The target is a bacterial iron-only hydrogenase system regulator.

Target sequence: MEQDEMDSRVAVASIIVEEPDSVAELNDILHEYRDHIIGRMGLPYRERDIFIISVAMDGPQSVISAMTGKIGQLAGVSAKTAYSNV

Starting nanobody sequence: ELQLVESGGGLVQAGGSLTVSCAASGRLDDIWFLGWSRQAPGKERELVAGIFAGGRTLYADTVKGRFTISRDNAKNTLYLQMNSLKPEDTAMYYCAAIKANPNADLELYWGQGTQVTVSG

Computed backbone of the complex, before any changes:
């Protein structure tokens, strides 16, 4: 139990949504991982018809990677993660 | 609360035309995307056509050149003009809206659907 907590990471997942058809699945994935989401921000960018999402996470790296991996497989959705150094 | 009501579906012969409409009630000022999806029996729902908030349209390859989407902001109504209809276009047609919520939620709204049946 303490080892799992010490293996926990803080990360920011950067998500770009270009395909509206993927939004329902994206919402389902974010809901599935909601217990590890500590905050999120969204910005519609009308000039390029994209939606930008930033998701702050705290949890095991395997959980964070699983979420971003699922999101990255969606058509027209990209995801990259930056991990904290601590 | 955004509500979407479709109308205009019906039976039409192959090669014919039909316009379906989607009347929206409620606020539309936060819409990121407004469009049409369809679901044929035994198939998954697929996006057919849509308009982004910035005005850019998109179309599925299967309908490009035959279908035209348009929006009347004064009437809060979205239209899909369907020309050169084929039996493969037979489906329940759903209006959809994606609103950008201030808390980064993409809120997805669906209408009840309107049936389009293409015979022949």
């Amino acid at each position: 139990m303490e080892q799992d907590e010490m293996d926990s990471r803080v990360a920011v997942a950067s998500i770009i949504v270009e395909e509206p058809d993927s939004v329902a699945e994206l919402n389902d994935i974010l809901h599935e991982y909601r217990d590890h989401i500590i905050g999120r921000m969204g910005l519609p960018y009308r000039e390029r018809d994209i939606f930008i999402i930033s998701v702050a996470m705290d949890g095991p790296q395997s959980v964070i990677s699983a979420m971003t991996g699922k999101i990255g497989q969606l058509a027209g959705v990209s995801a990259k993660t930056a991990y904290s150094n601590v | 609360e955004l509500q979407l009501v479709e109308s205009g579906g019906g039976l039409v012969q192959a090669g014919g035309s039909l316009t379906v409409s989607c009347a929206a009630s409620g606020r539309l000022d936060d819409i990121w995307f407004l469009g049409w999806s369809r679901q044929a029996p035994g198939k998954e729902r697929e996006l057919v056509a849509g308009i982004f908030a910035g005005g850019r349209t998109l179309y599925a390859d299967t309908v490009k050149g035959r279908f035209t989407i348009s929006r009347d902001n004064a009437k809060n109504t979205l239209y899909l003009q369907m020309n050169s209809l084929k039996p493969e276009d037979t489906a329940m047609y759903y209006c959809a809206a994606i609103k950008a919520n201030p808390n980064a939620d993409l809120e997805l709204y669906w209408g009840q659907g309107t049936q389009v049946t293409v015979s022949g």

All structures and binding outcomes described here were predicted computationally, and none was measured in an experiment.

## Design 1: F52Y and A53E

F52Y and A53E changed the nanobody's CDR2 (numbering is sequential along each chain). F52 had rested against target P20 and D49, and A53 against target R46. The design ranked about level with the start, which remained the template for further edits. Y52 kept its packing and hydrogen-bonded to the backbone of target E18, while E53 touched target R46 without forming a salt bridge. Binder W32 lost its hydrogen bond to the backbone of target I50, perhaps cancelling any gain.

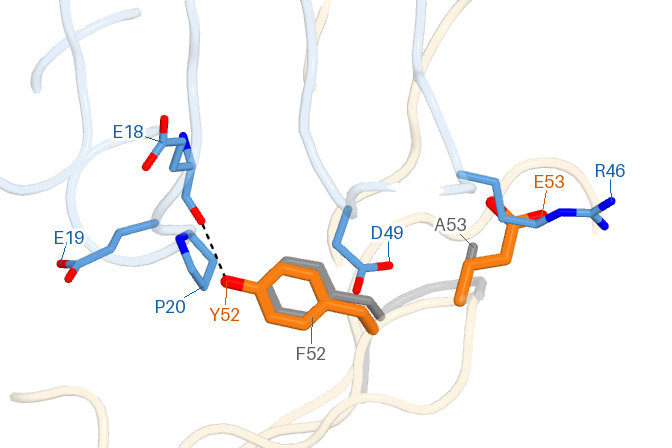
F52Y and A53E near target E18, P20, R46 and D49, with old side chains in gray, new ones in orange and target residues in blue. In every panel, a dashed line is a polar contact in that particular model; the text follows the consensus of the predictions, so the two can differ.

## Design 2: F52K and R56H

F52K replaced the ring lying on target P20 and D49, and R56H replaced the arginine salt-bridged to that same aspartate. The pair was predicted to weaken binding. The nanobody could not be placed reliably, so lost ring packing and lost charge pairing were only plausible causes.

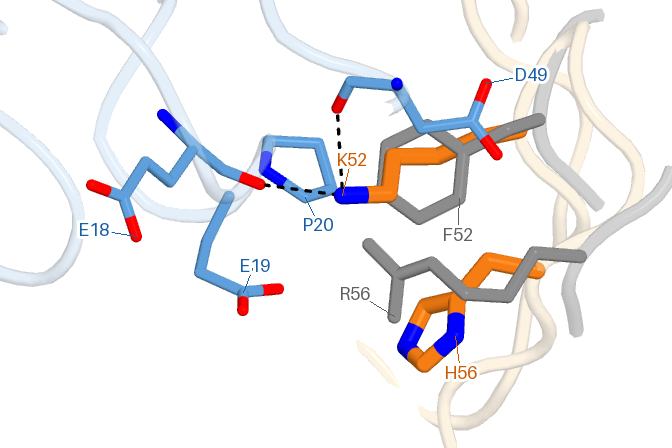
F52K and R56H beside target E18, E19, P20 and D49.

## Design 3: W32Y and R56K

W32Y altered a CDR1 residue that had spread across target V17, P20, D49, I50 and F51 and hydrogen-bonded to the I50 backbone. R56K changed the salt-bridge partner of target D49. This design ranked lower, and its binding position was uncertain. Both edits preserved chemical class, suggesting that the size of the indole, the geometry of the arginine, or both mattered.

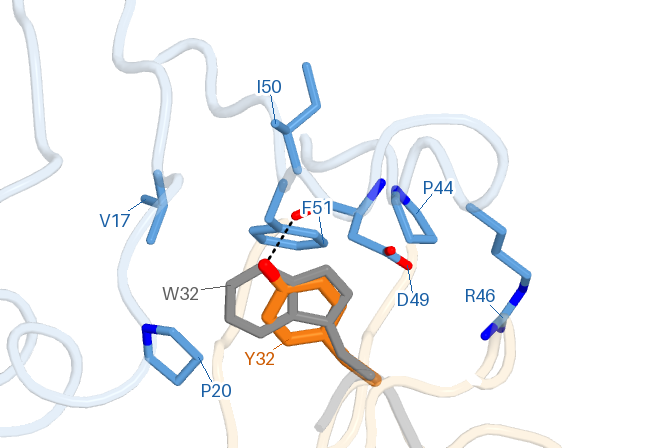
W32Y among target V17, P20, D49, I50 and F51.

## Design 4: F52N and R56H

F52N put a small amide where the ring had met target P20 and D49, while R56H again removed the arginine paired with that aspartate. The result was inferior by the score and gave no dependable complex. Because design 2 shared R56H, neither comparison separated the cost of the two positions.

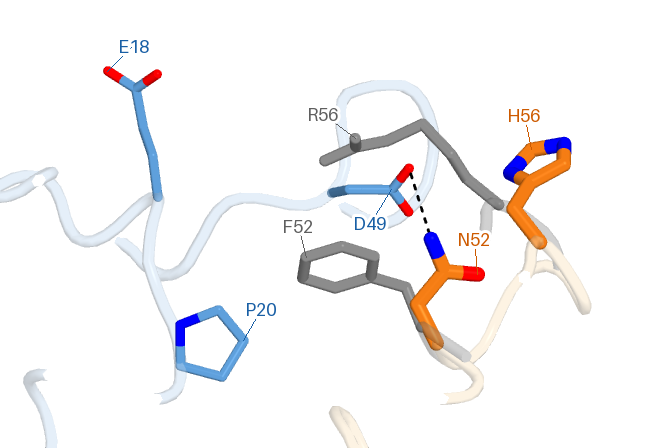
F52N and R56H near target E18, P20 and D49.

## Design 5: I98L and L106V

I98L and L106V reshaped two aliphatic residues in CDR3. I98 had touched target P20 and V23, while L106 had touched target V23 and F51 and made a backbone hydrogen bond to target N27. Predicted binding was essentially unchanged, and the edits were not kept. Both replacements preserved those contacts, suggesting that this hydrophobic patch tolerated some exchange of branched side chains.

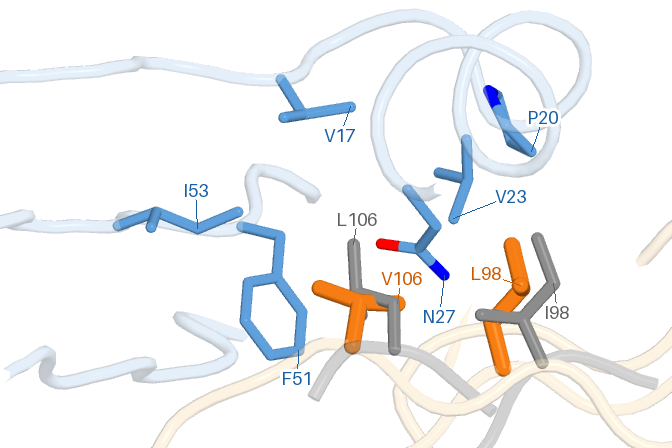
I98L and L106V against target P20, V23, N27 and F51.

## Design 6: A104Y

A104Y enlarged a CDR3 alanine that had sat against target R40 and M41. The design ranked higher and became the template. Y104 packed against target M41, and its backbone hydrogen-bonded to that of target G42. Binder W32 also reached target P44, and binder L106 reached target I53, although binder A100 left target F51. The larger residue may have settled the loop along the target's strand.

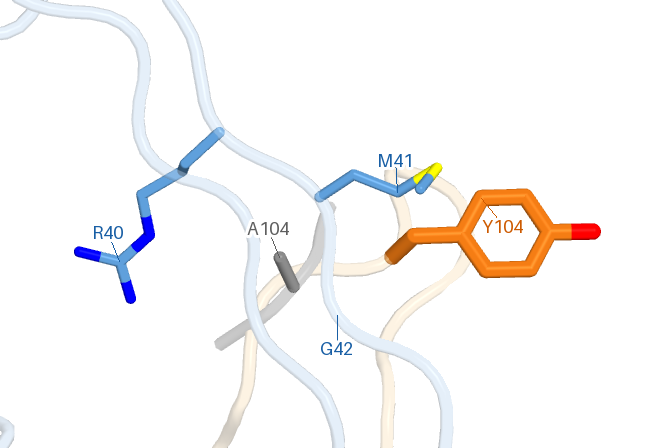
A104Y alongside target R40, M41 and G42.

## Design 7: F52R and K99W

F52R placed a charge where the ring had covered target P20 and D49, and K99W replaced a CDR3 lysine that had only grazed target F51. This was expected to be a much weaker binder. R52 retained the packing and hydrogen-bonded to the backbone of target E18, but W99 found no lasting partner. Despite a new salt bridge from binder D30 to target R46, the contacts with target G42, P44 and I53 gained in design 6 disappeared. Either edit might have shifted the loops.

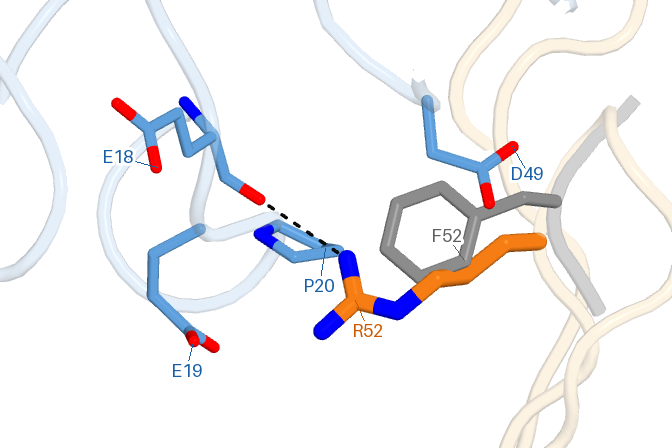
F52R next to target E18, E19, P20 and D49.

## Design 8: W32M and Y104L

W32M and Y104L exchanged aromatics for nonaromatic hydrophobes. W32 had spanned a broad target patch including P20, P44 and F51, while Y104 had lain along target M41 and G42. The design ranked far lower, with no trustworthy binding geometry. Hydrophobicity alone was probably no substitute for a broad, flat ring at one or both sites.

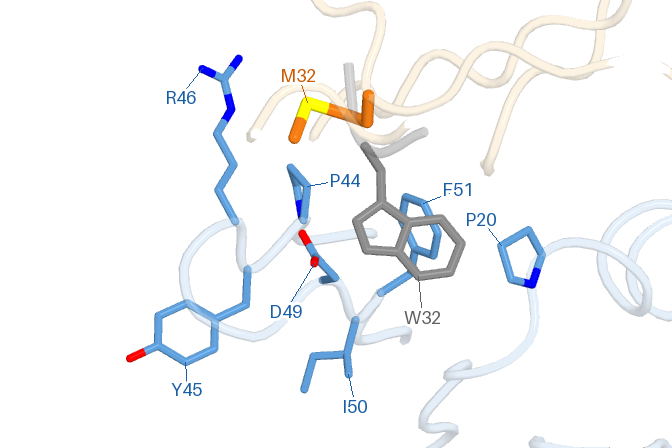
W32M with target P20, P44, D49, I50 and F51.

## Design 9: F33L and D105N

F33L changed a CDR1 contact with target P20, and D105N neutralized the CDR3 acid salt-bridged to target R40. Together they were expected to hurt binding. L33 still touched the proline, but N105 held the arginine through packing and a hydrogen bond, without the charge pair. That loss was a likely cause, though F33L could have contributed.

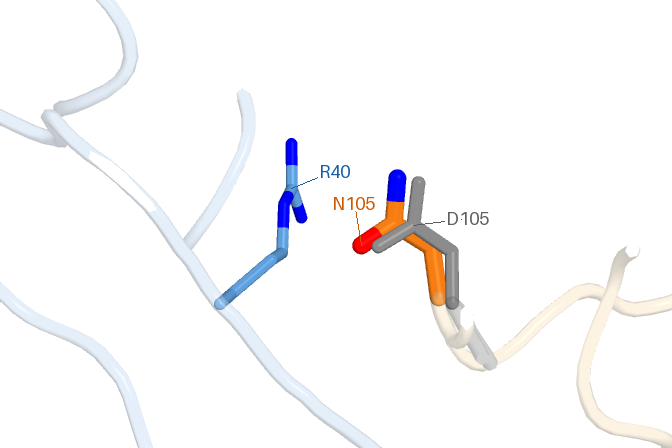
D105N facing target R40.

## Design 10: D30Y and G54K

D30Y in CDR1 and G54K in CDR2 altered the edge of the interface. D30 had scarcely reached target P44, and G54 had only brushed target R46 and D49. The design was superior by the score and became the template, carrying both edits along with A104Y. Y30 packed against target P44 and K54 against target R46. Binder Y104 added target L43, while binder A100 let go of target P44. The longer side chains probably covered this target loop better, though their shares were not separated.

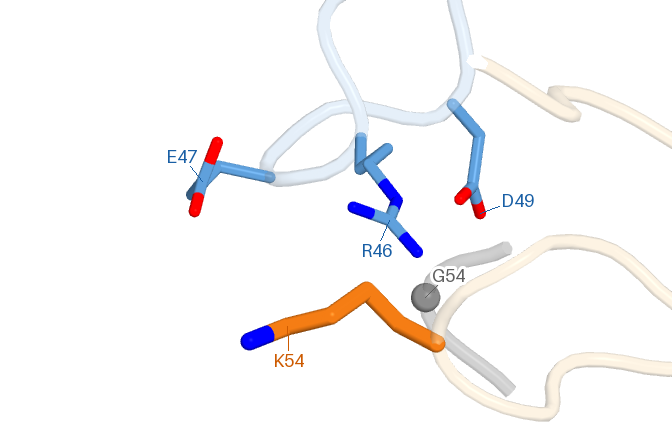
G54K near target R46, E47 and D49.

## Design 11: F33Y and L106Y

F33Y added a hydroxyl to the ring on target P20, and L106Y enlarged the leucine nestled against target V23, F51 and I53. The edits were predicted to weaken binding greatly. No reliable arrangement emerged, but a tyrosine at 106 may have crowded the hydrophobic patch, and either hydroxyl could have been costly to bury.

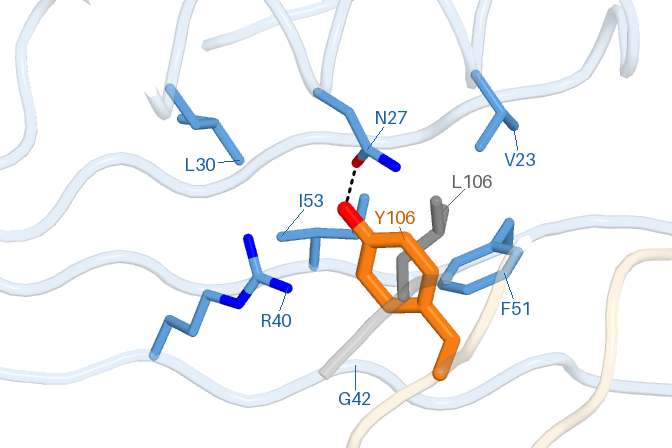
L106Y amid target V23, N27, F51 and I53.

## Design 12: F33Q and L106T

F33Q and L106T introduced polar groups where F33 had met target P20 and L106 had met target V23, F51 and I53. This design was far inferior by the score. Its contacts could not be established, although a mismatch between polar side chains and nonpolar partners would fit the result.

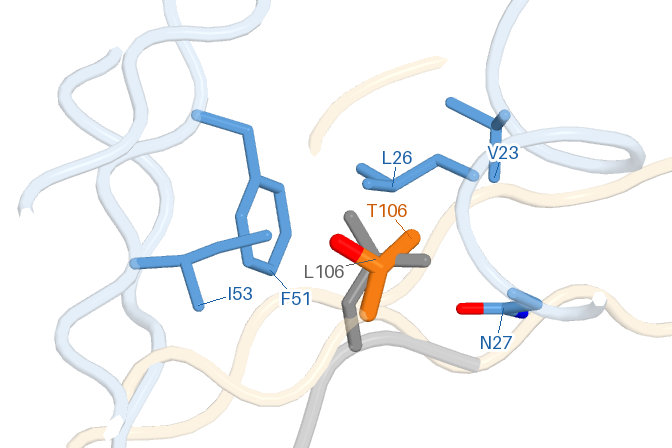
L106T laid onto the template's pose, near target V23, L26, N27, F51 and I53.

## Design 13: Y104F

Y104F removed the hydroxyl from the residue that had packed against target M41 and L43 and paired with the backbone of target G42. The ranking hardly moved, and the template kept tyrosine. F104 made all the same contacts, which pointed to the ring as the useful part of the side chain.

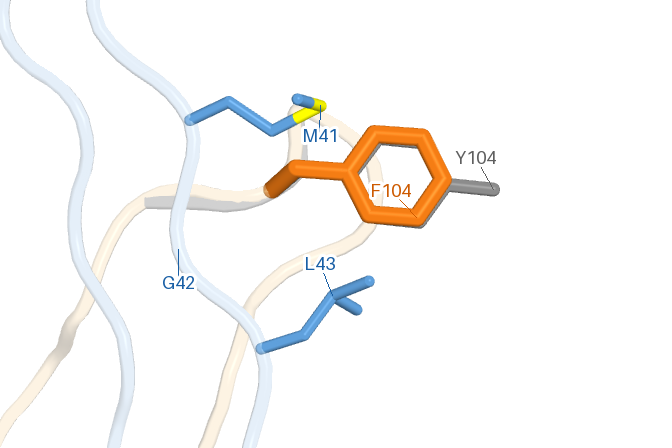
Y104F along target M41, G42 and L43.

## Design 14: I98V and N103W

I98V shortened a side chain touching target P20, V23 and F51, while N103W added bulk at a CDR3 position with no persistent target contact. A much weaker binder was expected, and the complex was too uncertain to interpret. Valine may have left a gap, or tryptophan may have disturbed the loop.

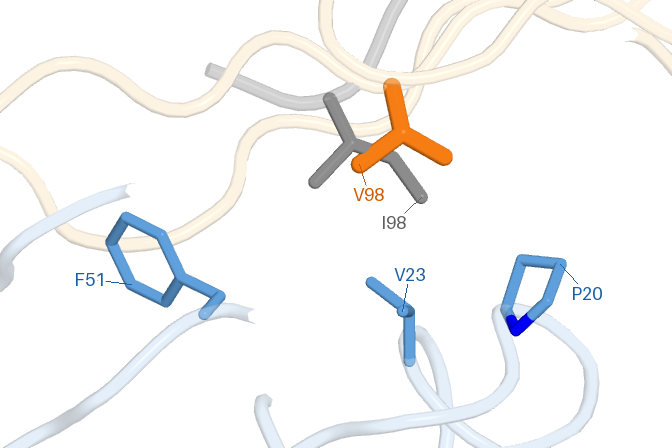
I98V beside target P20, V23 and F51.

## Design 15: Y30N and F33L

Y30N and F33L removed the rings resting on target P44 and P20, respectively. The design ranked lower than the template. L33 kept its contact, but N30 only skimmed target P44 and R46, and binder K54 lost its packing against that arginine. Poorer coverage of the target loop was a plausible reason. However, F33L had also appeared in design 9 and could have carried its own cost.

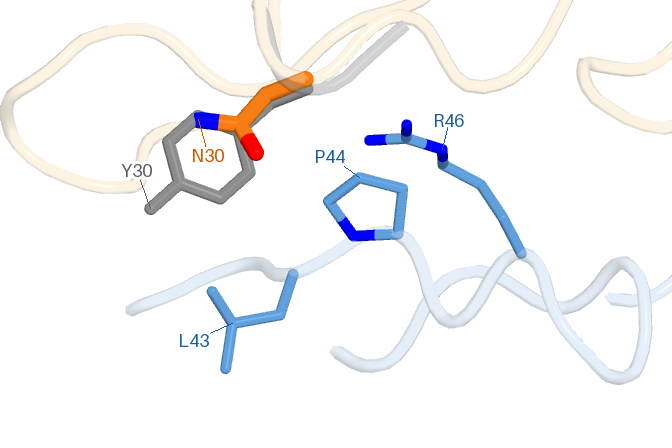
Y30N near target L43, P44 and R46.

## Design 16: Y30F and F52H

Y30F took the hydroxyl from the ring on target P44, and F52H made the ring on target P20 and D49 smaller and more polar. The combination was expected to hurt binding severely. F30 had no stable contact, and H52 retained only target D49. Binder W32 lost target P44 and its hydrogen bond to target I50, although binder L106 regained a backbone hydrogen bond to target N27 that the template lacked. Either edit could have loosened the fit of CDR1 and CDR2.

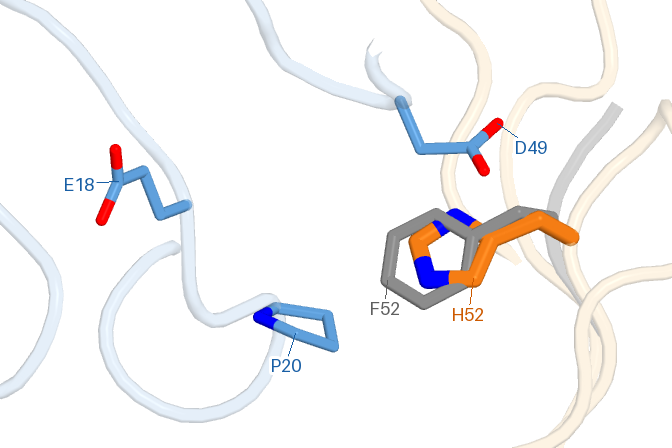
F52H with target E18, P20 and D49.

## Design 17: D105E and L106I

D105E lengthened the acid paired with target R40, and L106I moved the branch point of the side chain against target V23, F51 and I53. The pair was predicted to strengthen binding greatly, and both edits entered the template. E105 kept the salt bridge, and I106 kept the packing while restoring the backbone hydrogen bond to target N27. Binder I98 lost target F51. A better fit of CDR3 was possible, but these modest contact changes did not explain the size of the gain, and neither edit was tested alone.

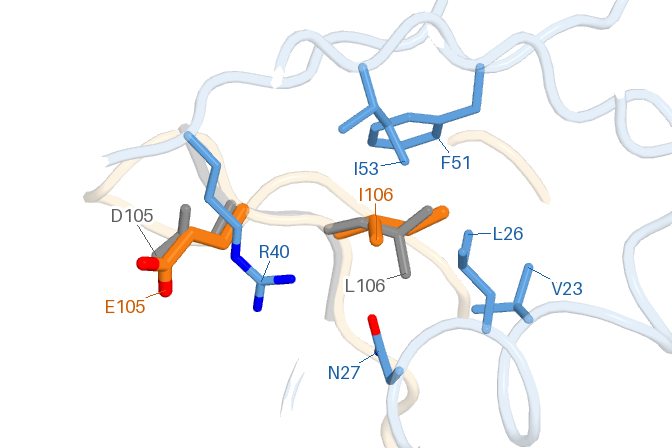
D105E and L106I near target V23, N27, R40, F51 and I53.

## Design 18: I98M

I98M substituted a flexible, unbranched chain for the isoleucine on target P20 and V23. The design ranked far lower and was not kept. M98 touched the same residues, while binder Y104 lost target L43 and binder A100 gained target F51. The contacts explained little of the drop. Since leucine had been tolerated in design 5, side-chain shape may have mattered for supporting CDR3.

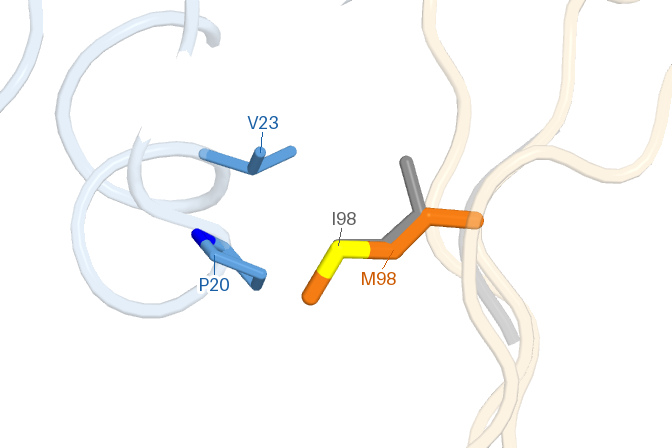
I98M against target P20 and V23.

## The final design

Design 17 was the best overall, carrying D30Y, G54K, A104Y, D105E and L106I. It ranked far higher than the start, and its interface was predicted with confidence. In that complex, binder Y30 also touched target L43, and binder K54 formed a salt bridge with target E47.

Final sequence: ELQLVESGGGLVQAGGSLTVSCAASGRLDYIWFLGWSRQAPGKERELVAGIFAKGRTLYADTVKGRFTISRDNAKNTLYLQMNSLKPEDTAMYYCAAIKANPNYEIELYWGQGTQVTVSG

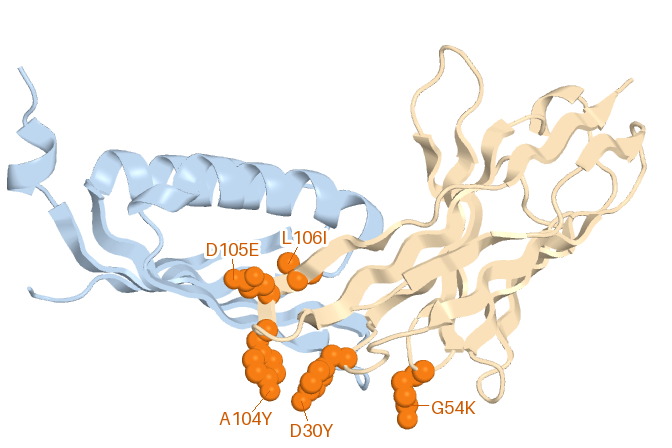
The whole final complex, with the target in pale blue, the binder in pale orange and side chains that differ from the start as orange spheres.

## What the predictions favored

The predictions favored aromatic coverage around target P20, supplied by binder W32, F33 and F52, with W32 extending to target F51. Tyrosine was tolerated at binder position 52. Along the target's M41 to L43 strand, a ring at binder position 104 gave the only gain traced to a single edit, and tyrosine and phenylalanine served about equally. Binder Y30 and K54 together extended coverage over target P44, R46 and E47.

The target's V23, F51 and I53 patch suited branched aliphatic residues at binder positions 98 and 106, both isoleucine in the best design. Complementary charges flanked it and the aromatic contacts, with binder E105 paired with target R40 and binder R56 with target D49.

The clearest edit to avoid was I98M. Designs also ranked lower when they replaced W32 or R56, put lysine, arginine, asparagine or histidine at binder position 52, removed the ring at 30, 33 or 104, neutralized 105, or placed tyrosine or threonine at 106. Those warnings came from paired edits, so each was less certain on its own.